Designing a minibinder against a Nocardia C40 peptidase

The target was a C40 family peptidase from Nocardia, possibly a single domain of the full protein. The binding site consisted mostly of loops, with a few strand and helix residues.

Target sequence: MKIGEIPAIVPARAELTPVRVEPIDLTIPPLPFALPQLPGVQPAAPASVPEQTRGEAAIAAARSKLGATYVPGATGPHSFDCSGLVQWSYRHAGVDLPRTSHQQLAAGTPVSRNDLRPGDLVSFYGGGHSALYSGGGKVIHAATSGEGVVESDMATMPFAGARRY

Starting binder, 70 residues: NFFERKMREFARRLGVRIYGMSFHKFLSLAYAEFVRKGYLKEGGDFERMREAAYEVWREVKEMLRRLFSQ

Predicted complex (target, then binder):
Amino acid sequence: MKIGEIPAIVPARAELTPVRVEPIDLTIPPLPFALPQLPGVQPAAPASVPEQTRGEAAIAAARSKLGATYVPGATGPHSFDCSGLVQWSYRHAGVDLPRTSHQQLAAGTPVSRNDLRPGDLVSFYGGGHSALYSGGGKVIHAATSGEGVVESDMATMPFAGARRY
Amino acid sequence: NFFERKMREFARRLGVRIYGMSFHKFLSLAYAEFVRKGYLKEGGDFERMREAAYEVWREVKEMLRRLFSQ
């Protein structure tokens, strides 16, 4: 029986037509790539897990925590510091990032400011503050005790670099 | 502590302008000053500076709020 030859099985419910392209790949490769080999190591699988998918999962996780409290040393799920939010968010994408903001700027793949995509790590204050790019020149970050997890214009903070995981 | 003392000196220079200043604006100005003065020398210094900045910024805003409410 040919399943994919009736693309209209899935009408405008985003899930049906555009989502068609994903179904089978997701069921087999989502071995959470999670093959539990080396947590914290960037999966080296050859493009079987696109980087954009990891970044999209990370930023979605971070967005779900808008309004959460800032606590130094916290790594979730209810409160965060800046690098802890980034680390927690990427755990939802199956990627273990380093704990500190400076280490987070030192790993991953360099990204120029002009090539940012949602989920990219953006570093500020010479590596002292980590955030996740949320599109439109904005970032989601655990900003400080007075603000918690918020979305901010990245132009208000001194850019130090960006990384893609 | 050192960062708190230097932060208060910096805040005194800014004066009443802090009242209309978001924490991010204050922190960015303080960061530029502390880098220029060479106060940030080792890992962890930025976090100590940020903690001091938040404490000082909150205290000064509350003091100014009371003054402007009279």

Two binder helices met the site. On helix 3, Phe23 lay against target Thr144, Leu27 and Tyr31 against target Tyr125, and Ser28 reached target Thr156. Helix 4 contributed Phe46, Arg50 and Tyr54. The structures and binding effects described here, however plausible, were predicted and not measured.

1. Binder Phe46, which rested against target Tyr125 and Gly128, was mutated to Leu. This was predicted to impair binding, and the starting design was kept. The variant could not be placed reliably on the target, so the cause remained unclear.

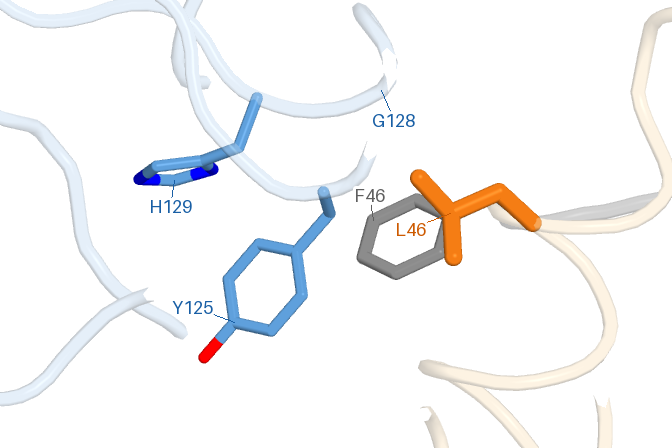
Phe46 to Leu, with the old side chain in gray, the new in orange, and target Tyr125, Gly128 and His129 in blue. Each close-up shows one of several predicted models, with close polar atoms joined by dashes; the discussion ignores those that don't recur across predictions.

2. Binder Ser28, hydrogen-bonded to the backbone of target Thr156, was changed to Asn. The modelled interface improved greatly, and Asn28 was carried forward. It kept the backbone bond while also hydrogen-bonding to and pressing against target Tyr125, probably because its longer amide side chain could span both. The binder shifted, bringing its Glu51 against target Tyr70 and its Glu47 near the like-charged target Asp81.

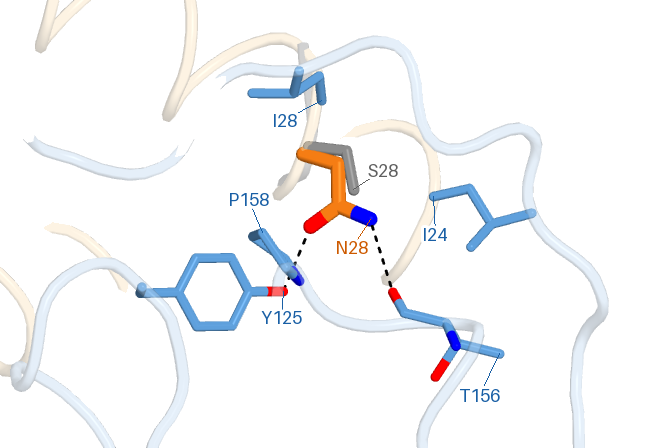
Ser28 to Asn, with target Tyr125, Thr156 and Pro158.

3. Two binder mutations came together, His24 to Asn and Asn28 to Asp. His24 had only grazed target Glu147, whereas Asn28 bridged target Tyr125 and Thr156. The pair was predicted to diminish binding sharply and gave no dependable pose. Charged Asp cannot donate a hydrogen bond from its side chain, which may have broken the bridge, but neither mutation was tested alone.

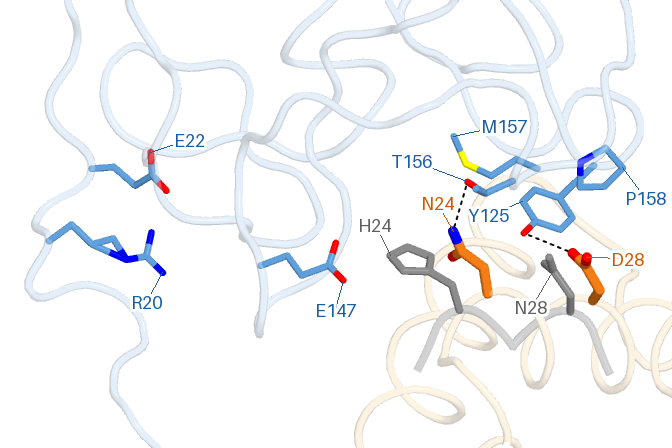
His24 to Asn and Asn28 to Asp, with target Tyr125, Glu147 and Thr156.

4. On binder helix 3, Val35, which had no lasting contact with the target, was mutated to Phe. The variant was inferior by the score. The binder moved, yet the ring found no steady partner either, so the contacts did not explain the loss.

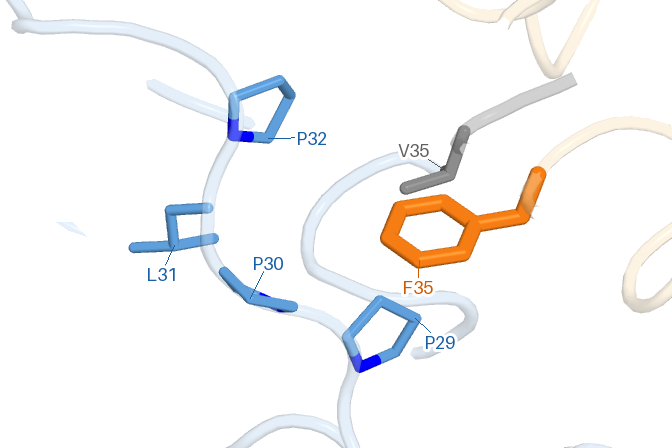
Val35 to Phe, with target Pro29, Pro30, Leu31 and Pro32.

5. Binder Leu27, nestled against target Tyr125, was changed to Tyr. This was predicted to be very harmful. No reliable pose emerged; perhaps a rigid, polar-tipped ring did not fit the space that leucine had filled.

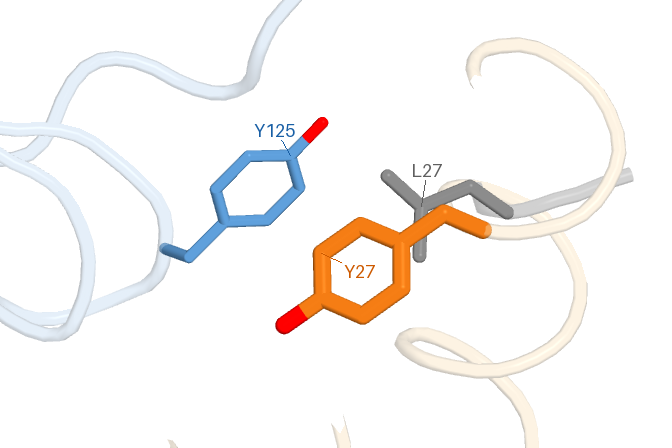
Leu27 to Tyr, with target Tyr125.

6. Binder Arg50 was mutated to Glu. The arginine had leaned on target Tyr70 and hydrogen-bonded to target Tyr70, His129 and the Ala143 backbone. The modelled interface deteriorated. In a shifted pose, Glu50 touched only target Thr144, and binder Glu51 lost its hold on target Tyr70 and Ser145. The shorter, acidic side chain apparently could not support this polar network.

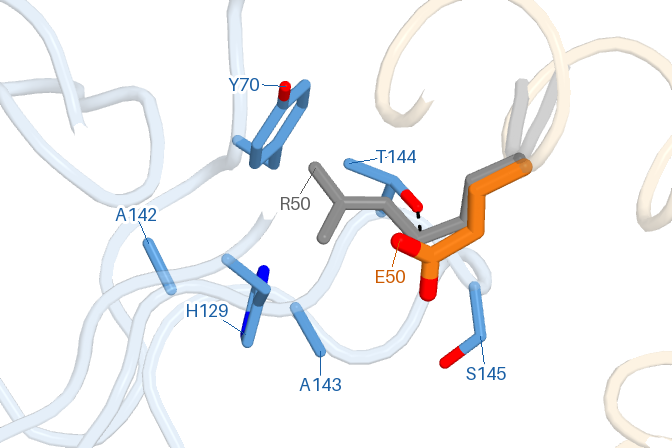
Arg50 to Glu, with target Tyr70, His129, Ala143 and Thr144.

7. Binder Phe46, now lying against target Tyr125, Gly128 and His129, was changed to Asn. The mutation was predicted to impair binding severely. Asn46 retained only Gly128, and although binder Tyr31 and Arg50 found new backbone bonds as the pose moved, Arg50 lost its bond to target Ala143. A small polar group probably covered this patch poorly.

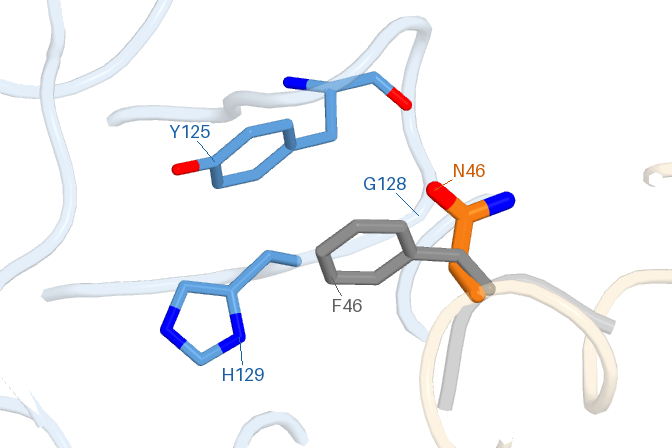
Phe46 to Asn, with target Tyr125, Gly128 and His129.

8. This trial combined binder Leu27 to Val, at the contact with target Tyr125, and Arg50 to Tyr, at the bonds to target Tyr70, His129 and Ala143. By the score, it was far inferior to the best design so far. Its placement was uncertain, and either the shorter reach of valine or the bulk of tyrosine could have been responsible.

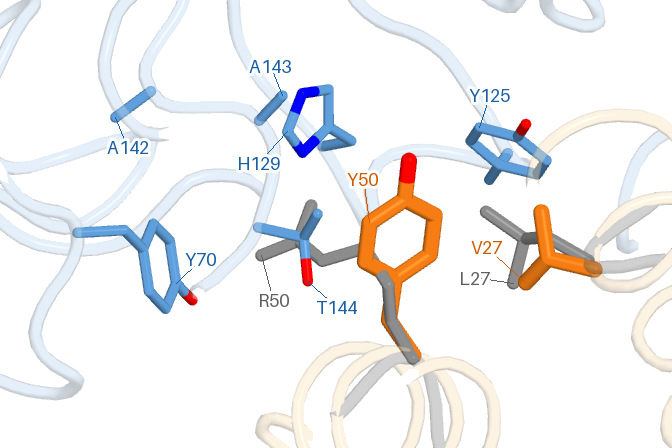
Leu27 to Val and Arg50 to Tyr, with target Tyr70, Tyr125 and His129.

9. Binder Tyr31, which sat against target Tyr125, was mutated to His. The modelled interface deteriorated markedly. His31 still met Tyr125 in an altered pose, so the contacts offered little explanation, though a smaller, more polar ring may have buried less surface.

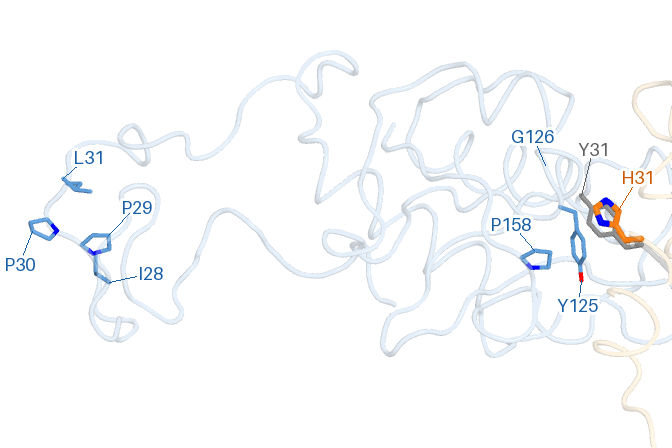
Tyr31 to His, with target Tyr125, Gly126 and Pro158.

10. Changing binder Phe46 to Tyr added a hydroxyl to the ring that touched target Tyr125, Gly128 and His129. This was predicted to diminish binding greatly. All three contacts survived as the binder shifted, leaving no obvious cause. The hydroxyl may have been costly to bury without a hydrogen-bond partner.

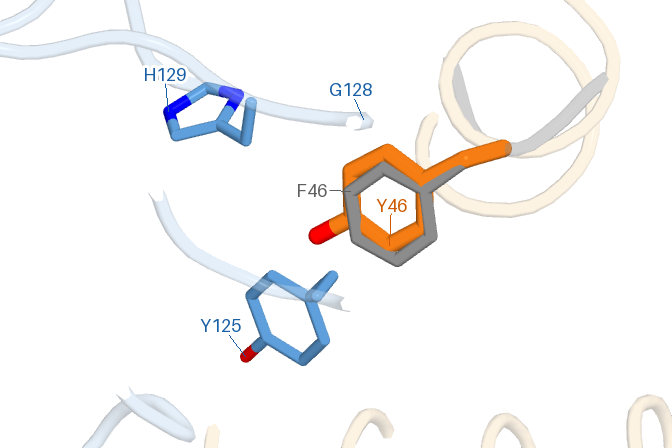
Phe46 to Tyr, with target Tyr125, Gly128 and His129.

11. Binder Tyr31 was mutated to Leu, replacing the ring beside target Tyr125 with a branched aliphatic group. The change was predicted to be highly harmful, and the binder had no convincing placement. Hydrophobic character alone seemed insufficient here.

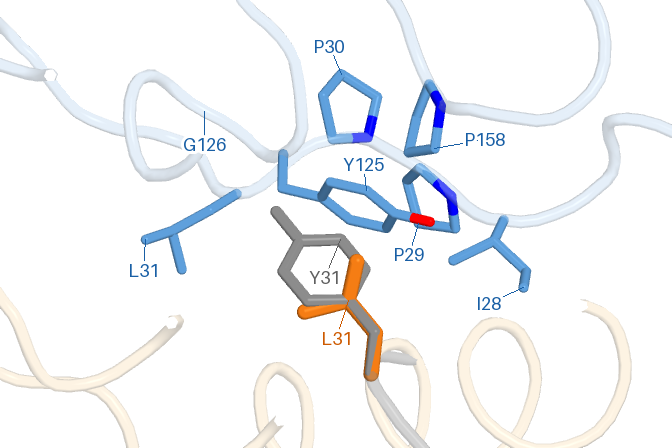
Tyr31 to Leu, with target Tyr125, Gly126 and Pro158.

12. Binder Leu27, another neighbour of target Tyr125, was changed to Trp. The variant was far inferior by the score and could not be positioned with confidence. As with Tyr at this position, a large ring probably crowded the contact.

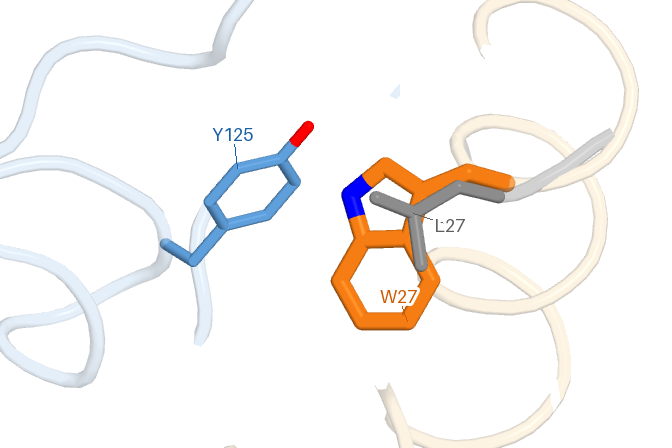
Leu27 to Trp, with target Tyr125.

13. Binder Tyr31 to Met was paired with Phe46 to Gln. Both old rings had touched target Tyr125, and Phe46 also met target Gly128 and His129. Together the mutations were predicted to impair binding badly, with no trustworthy pose. Two flexible chains may have packed poorly, although their separate effects were unknown.

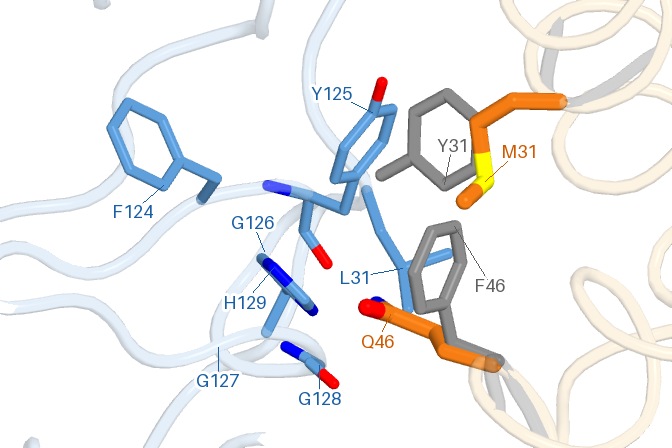
Tyr31 to Met and Phe46 to Gln, with target Tyr125, Gly128 and His129.

14. Binder His24 to Arg was paired with Phe46 to Val. His24 had brushed target Glu147, while Phe46 covered target Tyr125, Gly128 and His129. The pair was predicted to boost binding, and both were carried forward. Arg24 formed a salt bridge with Glu147 and lay against target Thr156, and Val46 still touched Tyr125 and Gly128. As the pose adjusted, binder Phe23, Tyr31 and Arg50 gained packing against target Glu147, Pro158 and His129, respectively, while binder Asn28 lost its packing against Tyr125. The salt bridge plausibly contributed, but no variant isolated either mutation.

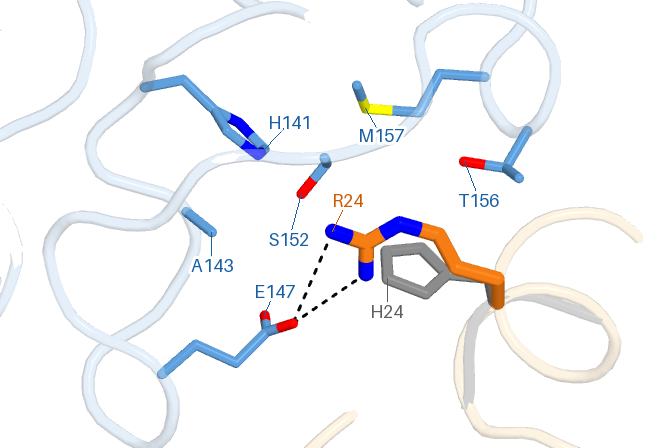
His24 to Arg, with target Glu147, Thr156 and Met157.

15. Binder Glu47 was mutated to Trp. The glutamate had touched and hydrogen-bonded to target Tyr70, close to the negative charge of target Asp81. The modelled interface deteriorated substantially. Trp47 kept a bond to Tyr70 and met target Pro72, but the binder moved, its Phe23 losing contact with target Glu147 and its Glu51 with Tyr70. The bulky indole likely cost more than removing the charge repaid.

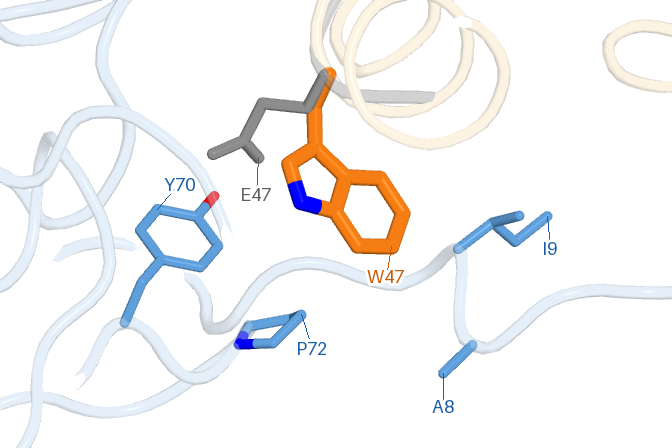
Glu47 to Trp, with target Tyr70 and Pro72.

16. Binder Arg50 was changed to Gln. By now the arginine lay against target Tyr125 and His129 and hydrogen-bonded to Tyr125 and the target Ala143 backbone. The mutation was predicted to be helpful and joined the best design so far. Gln50 only skimmed those residues and target Thr144, but binder Arg24 gained a hydrogen bond to Tyr125. The glutamine's own contacts did not explain the gain; a smaller, neutral residue may have freed Tyr125 for Arg24.

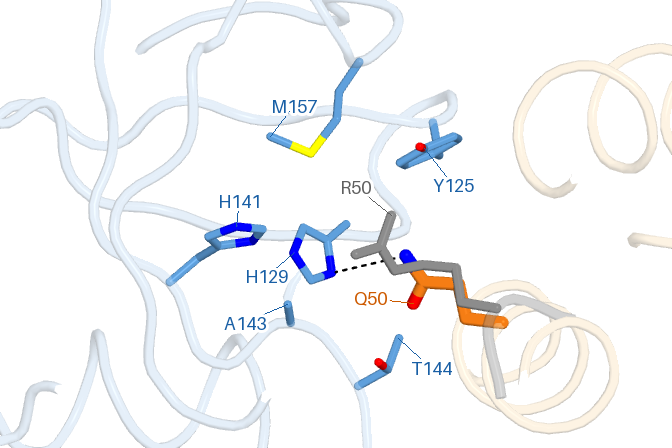
Arg50 to Gln, with target Tyr125, His129, Ala143 and Thr144.

17. Binder Glu47, bonded to target Tyr70 and resting on Tyr70 and Pro72 near target Asp81, was mutated to Gln. This was predicted to be harmless but no advance, so Glu47 stayed. Gln47 hydrogen-bonded to both Tyr70 and Asp81 and still touched Pro72. Lost packing against Tyr70 may have offset the relief of charge repulsion.

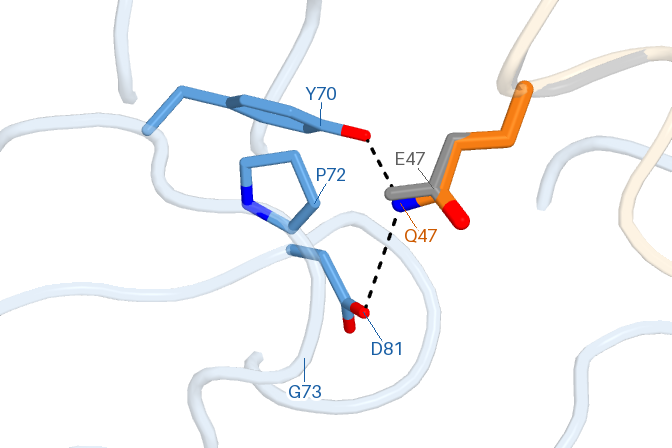
Glu47 to Gln, with target Tyr70, Pro72 and Asp81.

18. Gly43, in a binder loop that made glancing contact with target His102, was changed to Tyr. The mutation was predicted to diminish binding and was not kept. Tyr43 reached target Thr100 and the pose shifted, suggesting that the loop was better served by glycine's small size or flexibility.

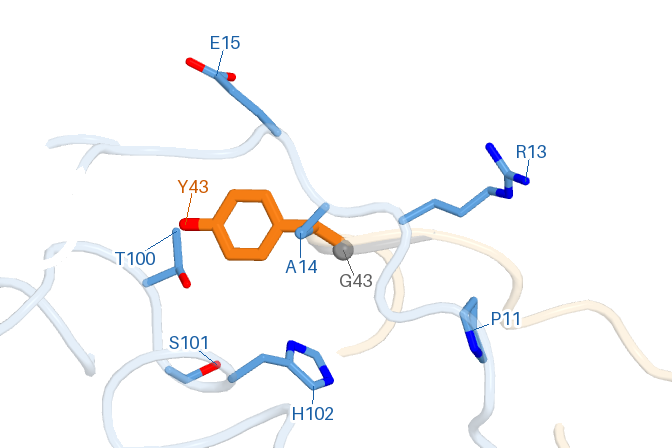
Gly43 to Tyr, with target Thr100, Ser101 and His102.

The best design overall came from trial 16 and carried His24 to Arg, Ser28 to Asn, Phe46 to Val and Arg50 to Gln. It was far superior to the start by the score, and its interface was predicted with confidence.

Final sequence: NFFERKMREFARRLGVRIYGMSFRKFLNLAYAEFVRKGYLKEGGDVERMQEAAYEVWREVKEMLRRLFSQ

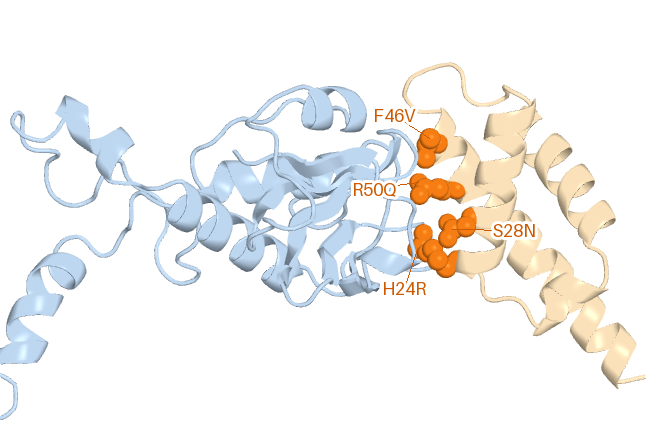
The final complex, with the target in pale blue, the binder in pale orange and the side chains that differ from the start as orange spheres.

The predictions favored a binder that surrounded target Tyr125 with closely fitted side chains. On helix 3, that meant leucine at 27, a tyrosine ring at 31 and a neutral amide at 28 bridging Tyr125 and the target Thr156 backbone. A long, positive Arg24 facing target Glu147 and a nonpolar Val46 were favored as a pair. On helix 4, Gln was preferred to Arg at 50 once that pair was present, and either Glu or Gln at 47 suited target Tyr70. Binder Phe23, Glu51 and Tyr54 lined the target loop from Thr144 to Glu147 but were never varied.

The predictions argued against large rings at binder positions 27, 35, 43 and 47, His or Leu at 31, and Glu at 50. At 46 they strongly disfavored polar Asn and Tyr, and even Leu fell short of Phe, so being nonpolar did not by itself ensure a good fit.